# Substitutions in a minibinder against a chromosome segregation ATPase

The target, possibly a single domain, is a chromosome segregation ATPase from *Actinopolymorpha*.

Target sequence: MKAATPTGKAAVCARALAVQNSVGVLTAQDYTKVRNSQQNIAQVQKNLQSLQAVAPPEWKEQIAALSRAVSQLGKAIENLQGQATTAKAWQALGSAAEGVGKSTDNLRQSLSSTCPDLREGLAH

Starting binder: MSYEERRAIAFKIMQEALDLLLRKNPDGFPEAAAKLLAFYARNVPRFSESPEEMRRRFEEYVEKLLRQ

Structure prediction before any mutation:
């Protein structure tokens, strides 16, 4: 695999799909499982770094925006600890998860002419 | 209706459902809230296009959570 690091369309689309799948896992998980949440966030960030390594310059801001949204979701998960009995804390978590979904779809749209097989629904 | 509009409607319904779960089942709220957010994340893109159908699906799931 690493013996040849593809830098073309196939590499971008495969790595974008990996981002899409890992975001799906992150947003569908049980947020009260802190260790799982941390692992899933780390996997999304790893996949984003991998995508950024092969992405053309015009997409790098969308990748960075998604990375920031994932970090914000991580902060909301941490803030939920000790506040799990308040609707406001869960609404803030929901808003952060929505931000991740929105940023993932923005990335998909930016890549749609290059990677037409990315699914609209998977990012959410 | 656009995908973004569907997401916004479903998000508002999810917020209302969280408030209802807290009022109806305060002792079980954290577990129910986690399940509701997972449901929201998994099902928003697959919901019917109608806002009324989205609300009905969420209400059915909330009833299920309250029966537990």
């Amino acid at each position: 695999m690493k013996a040849a690091t593809p830098t073309g369309k196939a590499a971008v689309c495969a790595r974008a799909l990996a981002v899409q799948n890992s975001v799906g896992v992150l947003t569908a998980q049980d947020y009260t499982k802190v260790r799982n949440s941390q692992q899933n966030i780390a996997q999304v960030q790893k996949n984003l770094q991998s995508l950024q390594a092969v992405a053309p310059p015009e997409w790098k801001e969308q990748i960075a925006a998604l990375s920031r949204a994932v970090s914000q979701l991580g902060k909301a998960i941490e803030n939920l600890q000790g506040q799990a009995t308040t609707a406001k804390a869960w609404q803030a978590l929901g808003s952060a998860a929505e931000g991740v979904g929105k940023s993932t779809d923005n990335l998909r749209q930016s890549l749609s002419s290059t990677c037409p097989d990315l699914r609209e629904g998977l990012a959410h | 209706m656009s995908y973004e509009e569907r997401r916004a409607i479903a998000f508002k319904i999810m917020q209302e459902a969280l408030d209802l779960l807290l009022r109806k089942n305060p002792d079980g709220f954290p577990e129910a809230a986690a399940k509701l957010l997972a449901f929201y994340a998994r099902n928003v893109p697959r919901f019917s296009e109608s806002p009324e159908e989205m609300r009905r699906r969420f209400e059915e799931y909330v009833e299920k959570l309250l029966r537990q």

Every structure and binding outcome here comes from prediction, and none from measurement.

## F11→R/L37→Y

The predicted consequence of F11→R/L37→Y is a loss in binding. The substitutions put a charge on the binder's first helix and a larger ring on its second. Neither design settles into a reliable pose, so contacts cannot explain the difference. The starting design remains the incumbent, the best so far.

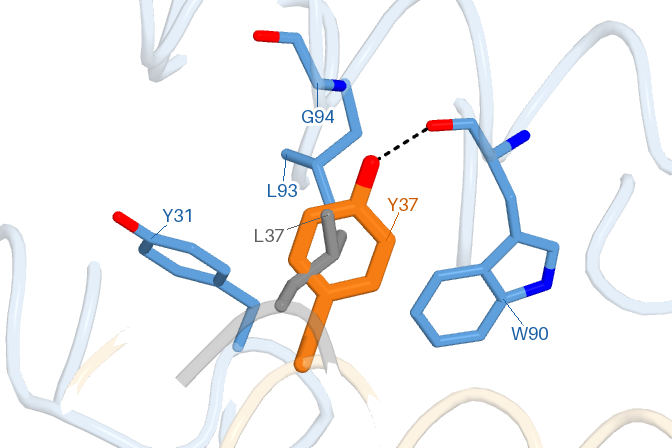
L37→Y near target Y31, W90, L93 and G94, with the old side chain gray, the new one orange and target residues blue. In every panel, a dashed line is a polar contact in that particular model; some don't hold up in repeat predictions, and the text doesn't count them.

## Y40→R

With Y40→R, the binder's predicted affinity rises. The complex now has a credible pose, in which R40, on the second helix, forms a salt bridge with target E98. Arginine offers this carboxylate a positive charge that tyrosine lacks, which may help orient the binder. This variant becomes the incumbent.

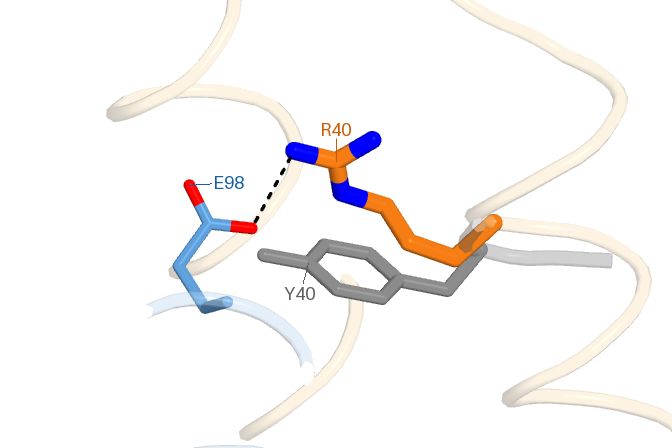
Y40→R beside target E98.

## P30→Y

Variant P30→Y has far lower predicted affinity than the incumbent. Binder P30, in the second helix, rests against target loop residues A84 and T85, whereas tyrosine leaves the pose uncertain. Proline is compact and restrains the backbone, and a large aromatic replacement probably gives up both advantages. P30 stays.

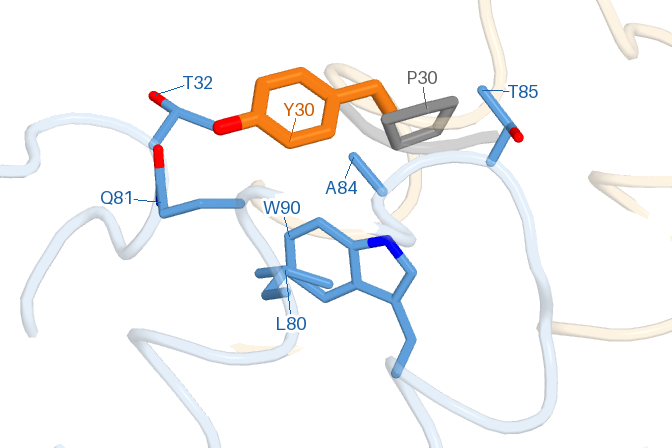
P30→Y among target T32, A84, T85 and W90.

## A33→V

Given A33→V, the variant is expected to fall far short of the incumbent. The alanine lies against target W90, and with valine no dependable pose emerges. There may be room for only a methyl group beside the indole, and β-branching also suits a helix less well. A33 is retained.

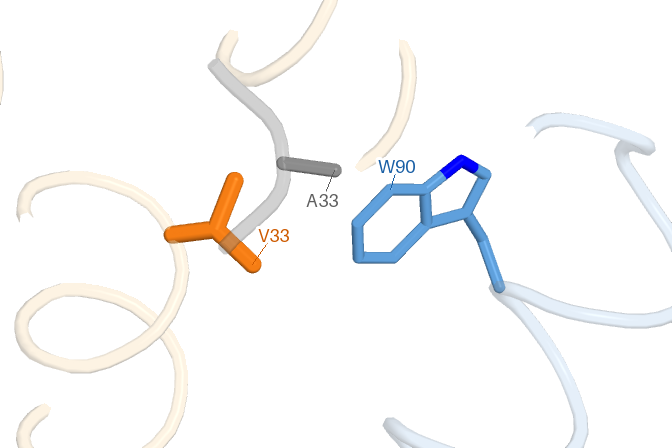
A33→V next to target W90.

## F11→L/A34→S

Carrying F11→L/A34→S, the binder is predicted to bind much more readily. F11 lay along target G94, S95 and E98; leucine keeps the S95 contact and has a backbone-mediated hydrogen bond with target Q91. Serine preserves alanine's packing on W90 while adding hydrogen bonds to target D30 and the backbone of Y31. A small hydroxyl seems well suited to this polar loop, though the credit cannot be divided. Both substitutions pass into the new incumbent.

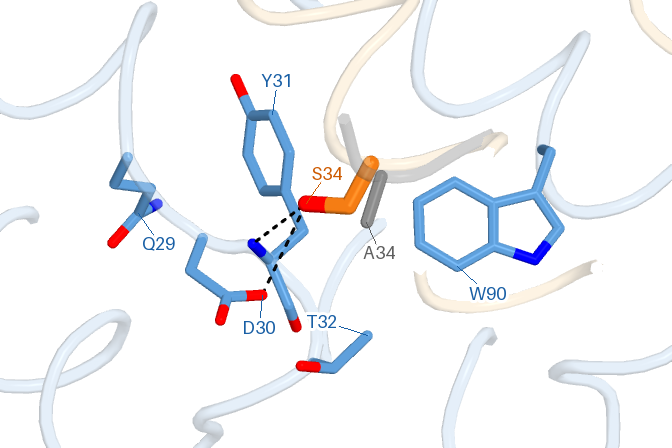
A34→S beside target Q29, D30, Y31, T32 and W90.

## F29→I

F29→I is roughly neutral for predicted affinity. The binder's phenylalanine spans target T85, T86, A87 and W90, while isoleucine reaches only T85. Elsewhere, binder Y3 gains a hydrogen bond to target D105, which may compensate. The ring appears dispensable, but the incumbent keeps it.

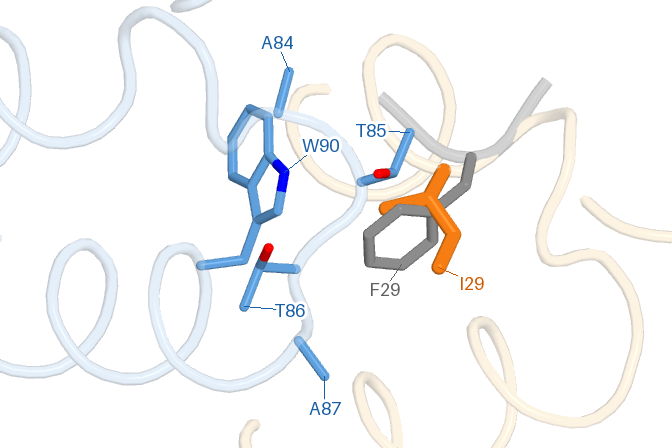
F29→I near target A84, T85, T86, A87 and W90.

## M14→H/P30→R

For M14→H/P30→R, the computed result is a large loss in binding. Like the methionine it replaces, H14 in the first helix only grazes the target. R30 exchanges proline's packing on target A84 for glancing contacts with T32, A84 and W90, and finds no salt bridge. This fits a preference for proline, although histidine may share the blame. Neither is kept.

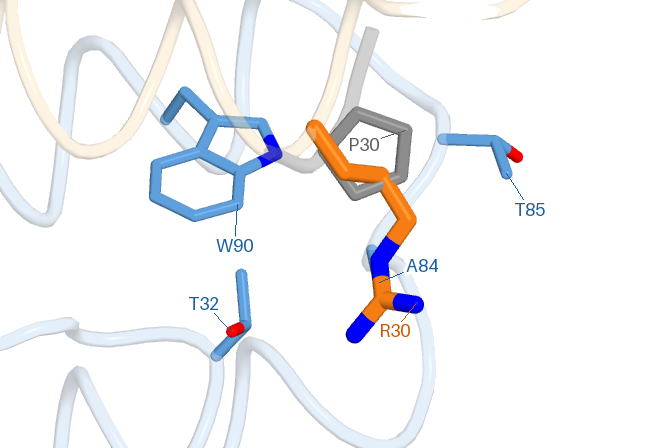
P30→R among target T32, A84, T85 and W90.

## R42→M

When the binder takes R42→M, its modelled affinity falls. Arginine scarcely reaches target A28, and methionine packs against it, while binder R40 loses packing on target E98. The contacts give no clear cause, but added nonpolar contact is evidently no guarantee of improvement. R42 remains.

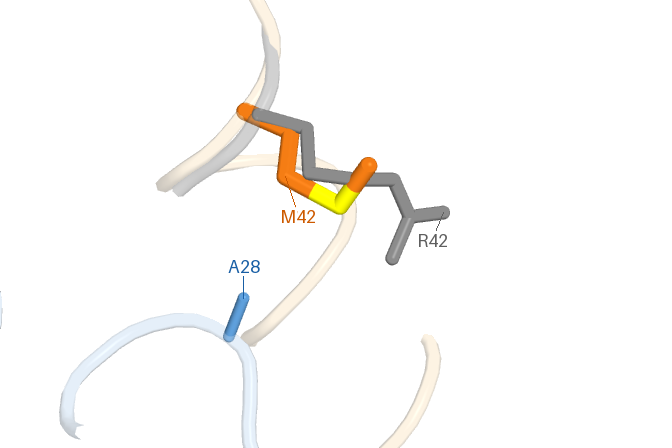
R42→M beside target A28.

## F29→H/V44→D

Against the incumbent, F29→H/V44→D is far lower in predicted affinity. The pose becomes uncertain, so neither F29's packing nor that of binder loop residue V44 on target L122, A123 and H124 has a reliable counterpart. A carboxylate beside this partly nonpolar stretch could be costly, but its effect is not separated from histidine's. The pair is dropped.

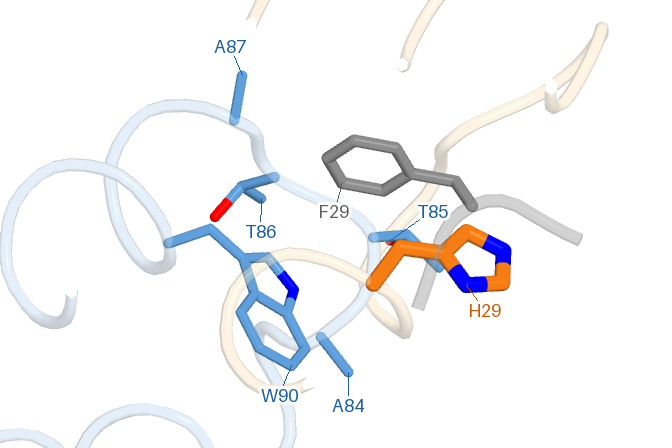
F29→H near target T85, T86, A87 and W90, with the variant laid onto the earlier design's pose.

## F29→Q

With F29→Q, the variant is expected to about equal the incumbent. Glutamine makes no lasting contact where phenylalanine covered target T85 to A87 and W90. Binder L22 now reaches W90, however, and Y3 hydrogen-bonds to target D105. As with isoleucine, other residues seem able to make up for the ring. The incumbent stands.

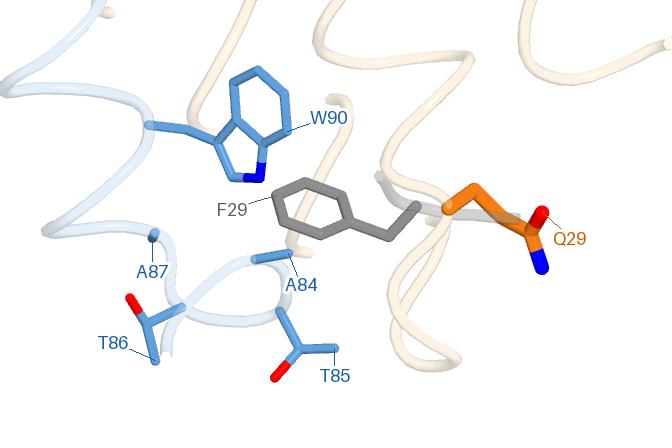
F29→Q near target A84, T85, T86, A87 and W90.

## A33→P/S34→G

Bearing A33→P/S34→G, the binder is predicted to bind far less readily. Both original residues touch target W90, and the variant has no trustworthy pose. Proline removes a backbone NH and glycine adds flexibility, so the second helix may be disturbed. Glycine also lacks the hydroxyl for bonding to target D30 and Y31. Both are discarded.

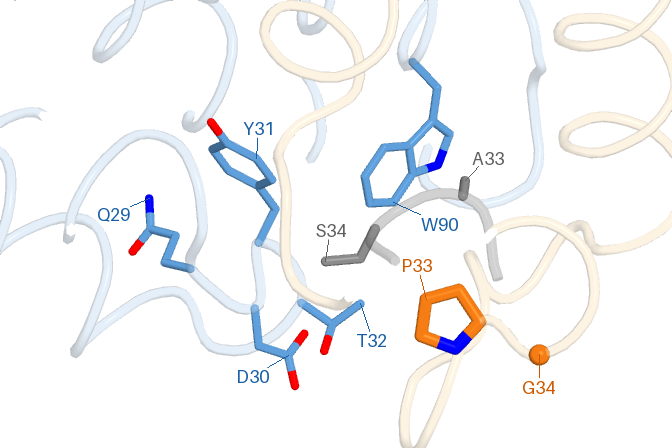
A33→P/S34→G near target D30, Y31 and W90, with the variant laid onto the earlier design's pose.

## L11→H/L37→Q

L11→H/L37→Q strongly reduces predicted affinity. Histidine gives up leucine's packing on target S95 for further interaction with Q91. L37 sits among target Y31, W90, L93 and G94; glutamine loses G94 and hydrogen-bonds to the W90 backbone. The new bonds may not repay the cost of stripping water from an amide in this nonpolar patch, though H11 could also contribute. Both leucines stay.

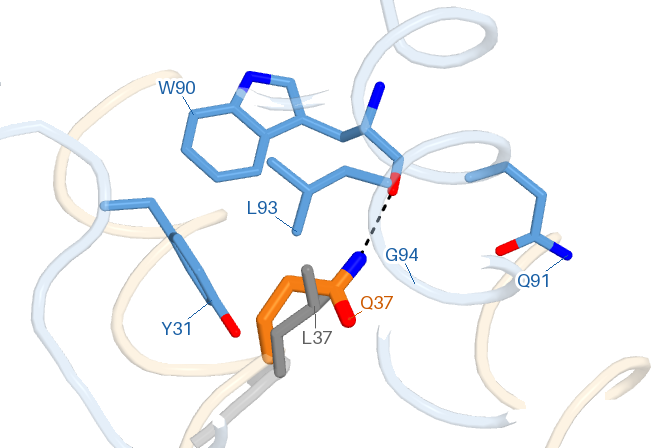
L37→Q among target Y31, W90, Q91, L93 and G94.

## L11→Q

L11→Q makes little difference to predicted complex formation. Glutamine hydrogen-bonds to target S95, replacing leucine's packing there and its bond with Q91. Binder R40 loses its salt bridge to target E98, while Y3 gains a hydrogen bond to that residue. Position 11 thus tolerates a polar side chain, and the R40 bridge appears replaceable here. The incumbent is unchanged.

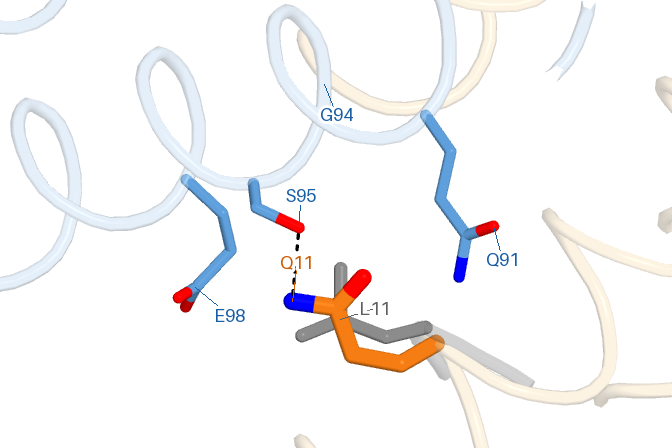
L11→Q beside target Q91, G94, S95 and E98.

## P30→I/S34→V

Through P30→I/S34→V, the binder's computed affinity drops sharply. Isoleucine touches target T85 as well as A84. Valine packs on target D30 and W90 but cannot make serine's hydrogen bonds, and nearby binder L37 and A38 lose contacts. Covering the D30 carboxylate without a polar partner is a plausible penalty, as is losing proline. Neither substitution is adopted.

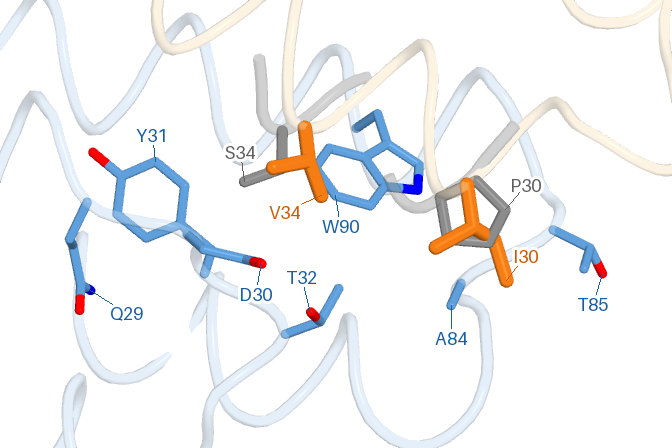
P30→I/S34→V near target D30, Y31, A84, T85 and W90.

## L18→I/L37→I

Variant L18→I/L37→I is higher in predicted affinity than the incumbent. In the first helix, I18 keeps leucine's contacts with target W90 and Q91 and adds A87. I37 retains target Y31, W90, L93 and G94, and binder Y3 gains contacts with target D105 and L122. Moving the side-chain branch while keeping size and hydrophobicity may refine the fit around W90, though neither change is tested alone. This is the new incumbent.

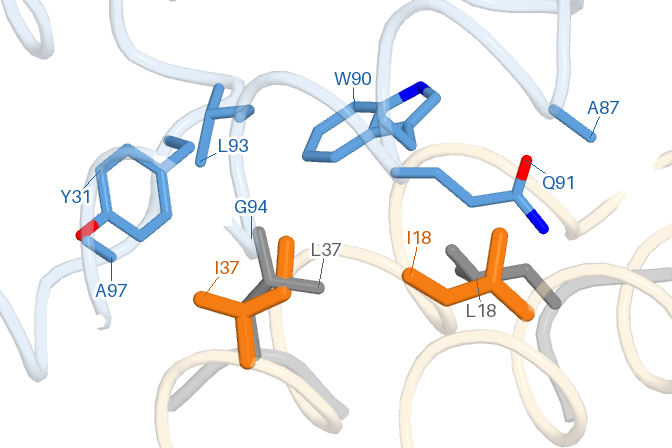
L18→I/L37→I around target Y31, A87, W90, Q91, L93 and G94.

## A38→L/R42→S

Given A38→L/R42→S, binding is expected to fall short of the incumbent's. Leucine extends alanine's contact with target A28 to Q29 and Y31, while serine loses arginine's faint touch on A28. Binder A41 and Y3 lose contacts, perhaps because the larger leucine displaces the binder. Removing R42 could also account for the decline, since R42→M alone is unfavorable. The pair is set aside.

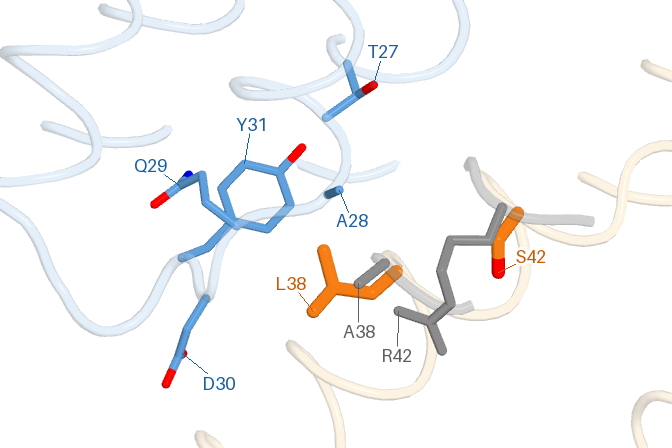
A38→L/R42→S along target T27, A28, Q29, D30 and Y31.

## L11→N/F29→Y

With L11→N/F29→Y, the binder is modelled as binding much less readily. The pose shifts: asparagine hydrogen-bonds to target Q91 in place of leucine's packing on S95 and E98, and tyrosine keeps only W90 from phenylalanine's patch. Binder R7 also loses its salt bridge to target E98. Both positions tolerated glutamine earlier, so polarity alone is an unlikely explanation, and the responsible substitution is unclear. The incumbent holds.

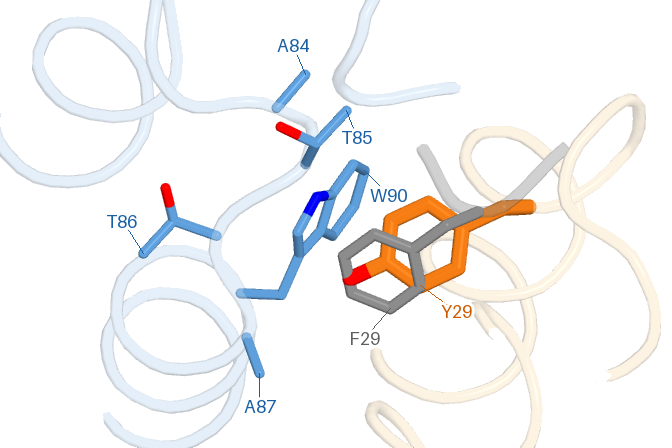
F29→Y near target A84, T85, T86, A87 and W90.

## Y3→Q/V44→S

Y3→Q/V44→S is about neutral for predicted affinity. Glutamine loses tyrosine's contacts with target D105 and L122. Serine merely brushes target H124 where valine packed on G121 and L122, and the binder loop's backbone hydrogen bonds to target A123 disappear. Binder R7 gains a salt bridge to D105 and a hydrogen bond to the G101 backbone, possibly offsetting these losses. The incumbent is retained.

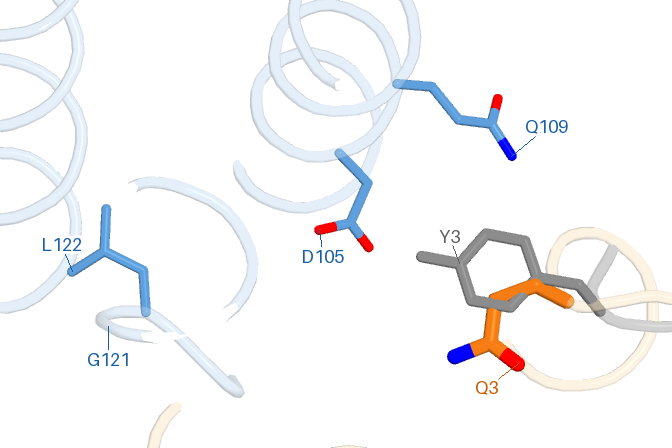
Y3→Q near target D105, Q109, G121 and L122.

## L11→K/V44→H

The predicted consequence of L11→K/V44→H is a steep loss in binding. Lysine hardly touches target S95 and does not pair with E98. In a shifted pose, histidine leaves target G121 and L122 to lie against E98, G101, K102 and D105. Since serine was tolerated at position 44, bulk may be the difficulty, though lysine could matter as much. Neither is carried forward.

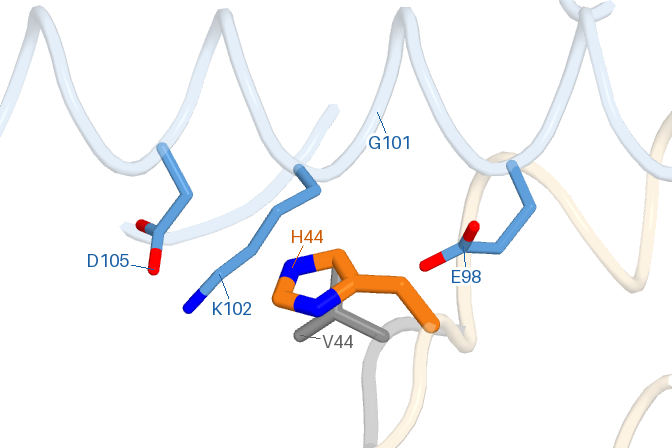
V44→H beside target E98, G101, K102 and D105, with the old binder laid onto the new pose.

## The resulting design

The best design carries F11→L/L18→I/A34→S/L37→I/Y40→R. It is predicted to bind far better than the starting design, with a confidently modelled interface.

Final binder: MSYEERRAIALKIMQEAIDLLLRKNPDGFPEAASKLIAFRARNVPRFSESPEEMRRRFEEYVEKLLRQ

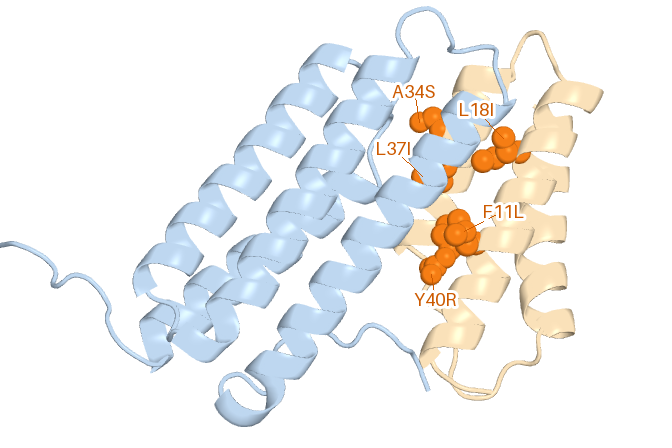
The final complex, with the target pale blue, the binder pale orange and side chains that differ from the start as orange spheres.

## What the target wants from a binder

The predictions favor a close, largely nonpolar fit around target W90. Binder positions 18 and 37 suit medium aliphatic side chains, with the isoleucine pair preferred. Position 30 favors proline, 33 alanine, and 34 a serine able to hydrogen-bond to target D30 and the Y31 backbone.

Near target E98, the predictions favor arginine over tyrosine at binder position 40. In the final model, binder R7 also pairs with E98, E4 pairs with target K102, and Q15 and D19 hydrogen-bond to target Q91. Leucine or glutamine serves at position 11, and A38 and R42 are best left alone. F29 can give way to isoleucine or glutamine, and Y3 and V44 together to glutamine and serine, with little predicted change.

The clearest things to avoid are extra bulk at positions 30 and 33 and methionine at 42. Evidence from paired substitutions also cautions against proline at 33, glycine or valine at 34, glutamine or tyrosine at 37, and aspartate or histidine at 44. Across these predictions, side chains that match the local space and polarity fare better than those that merely add contacts.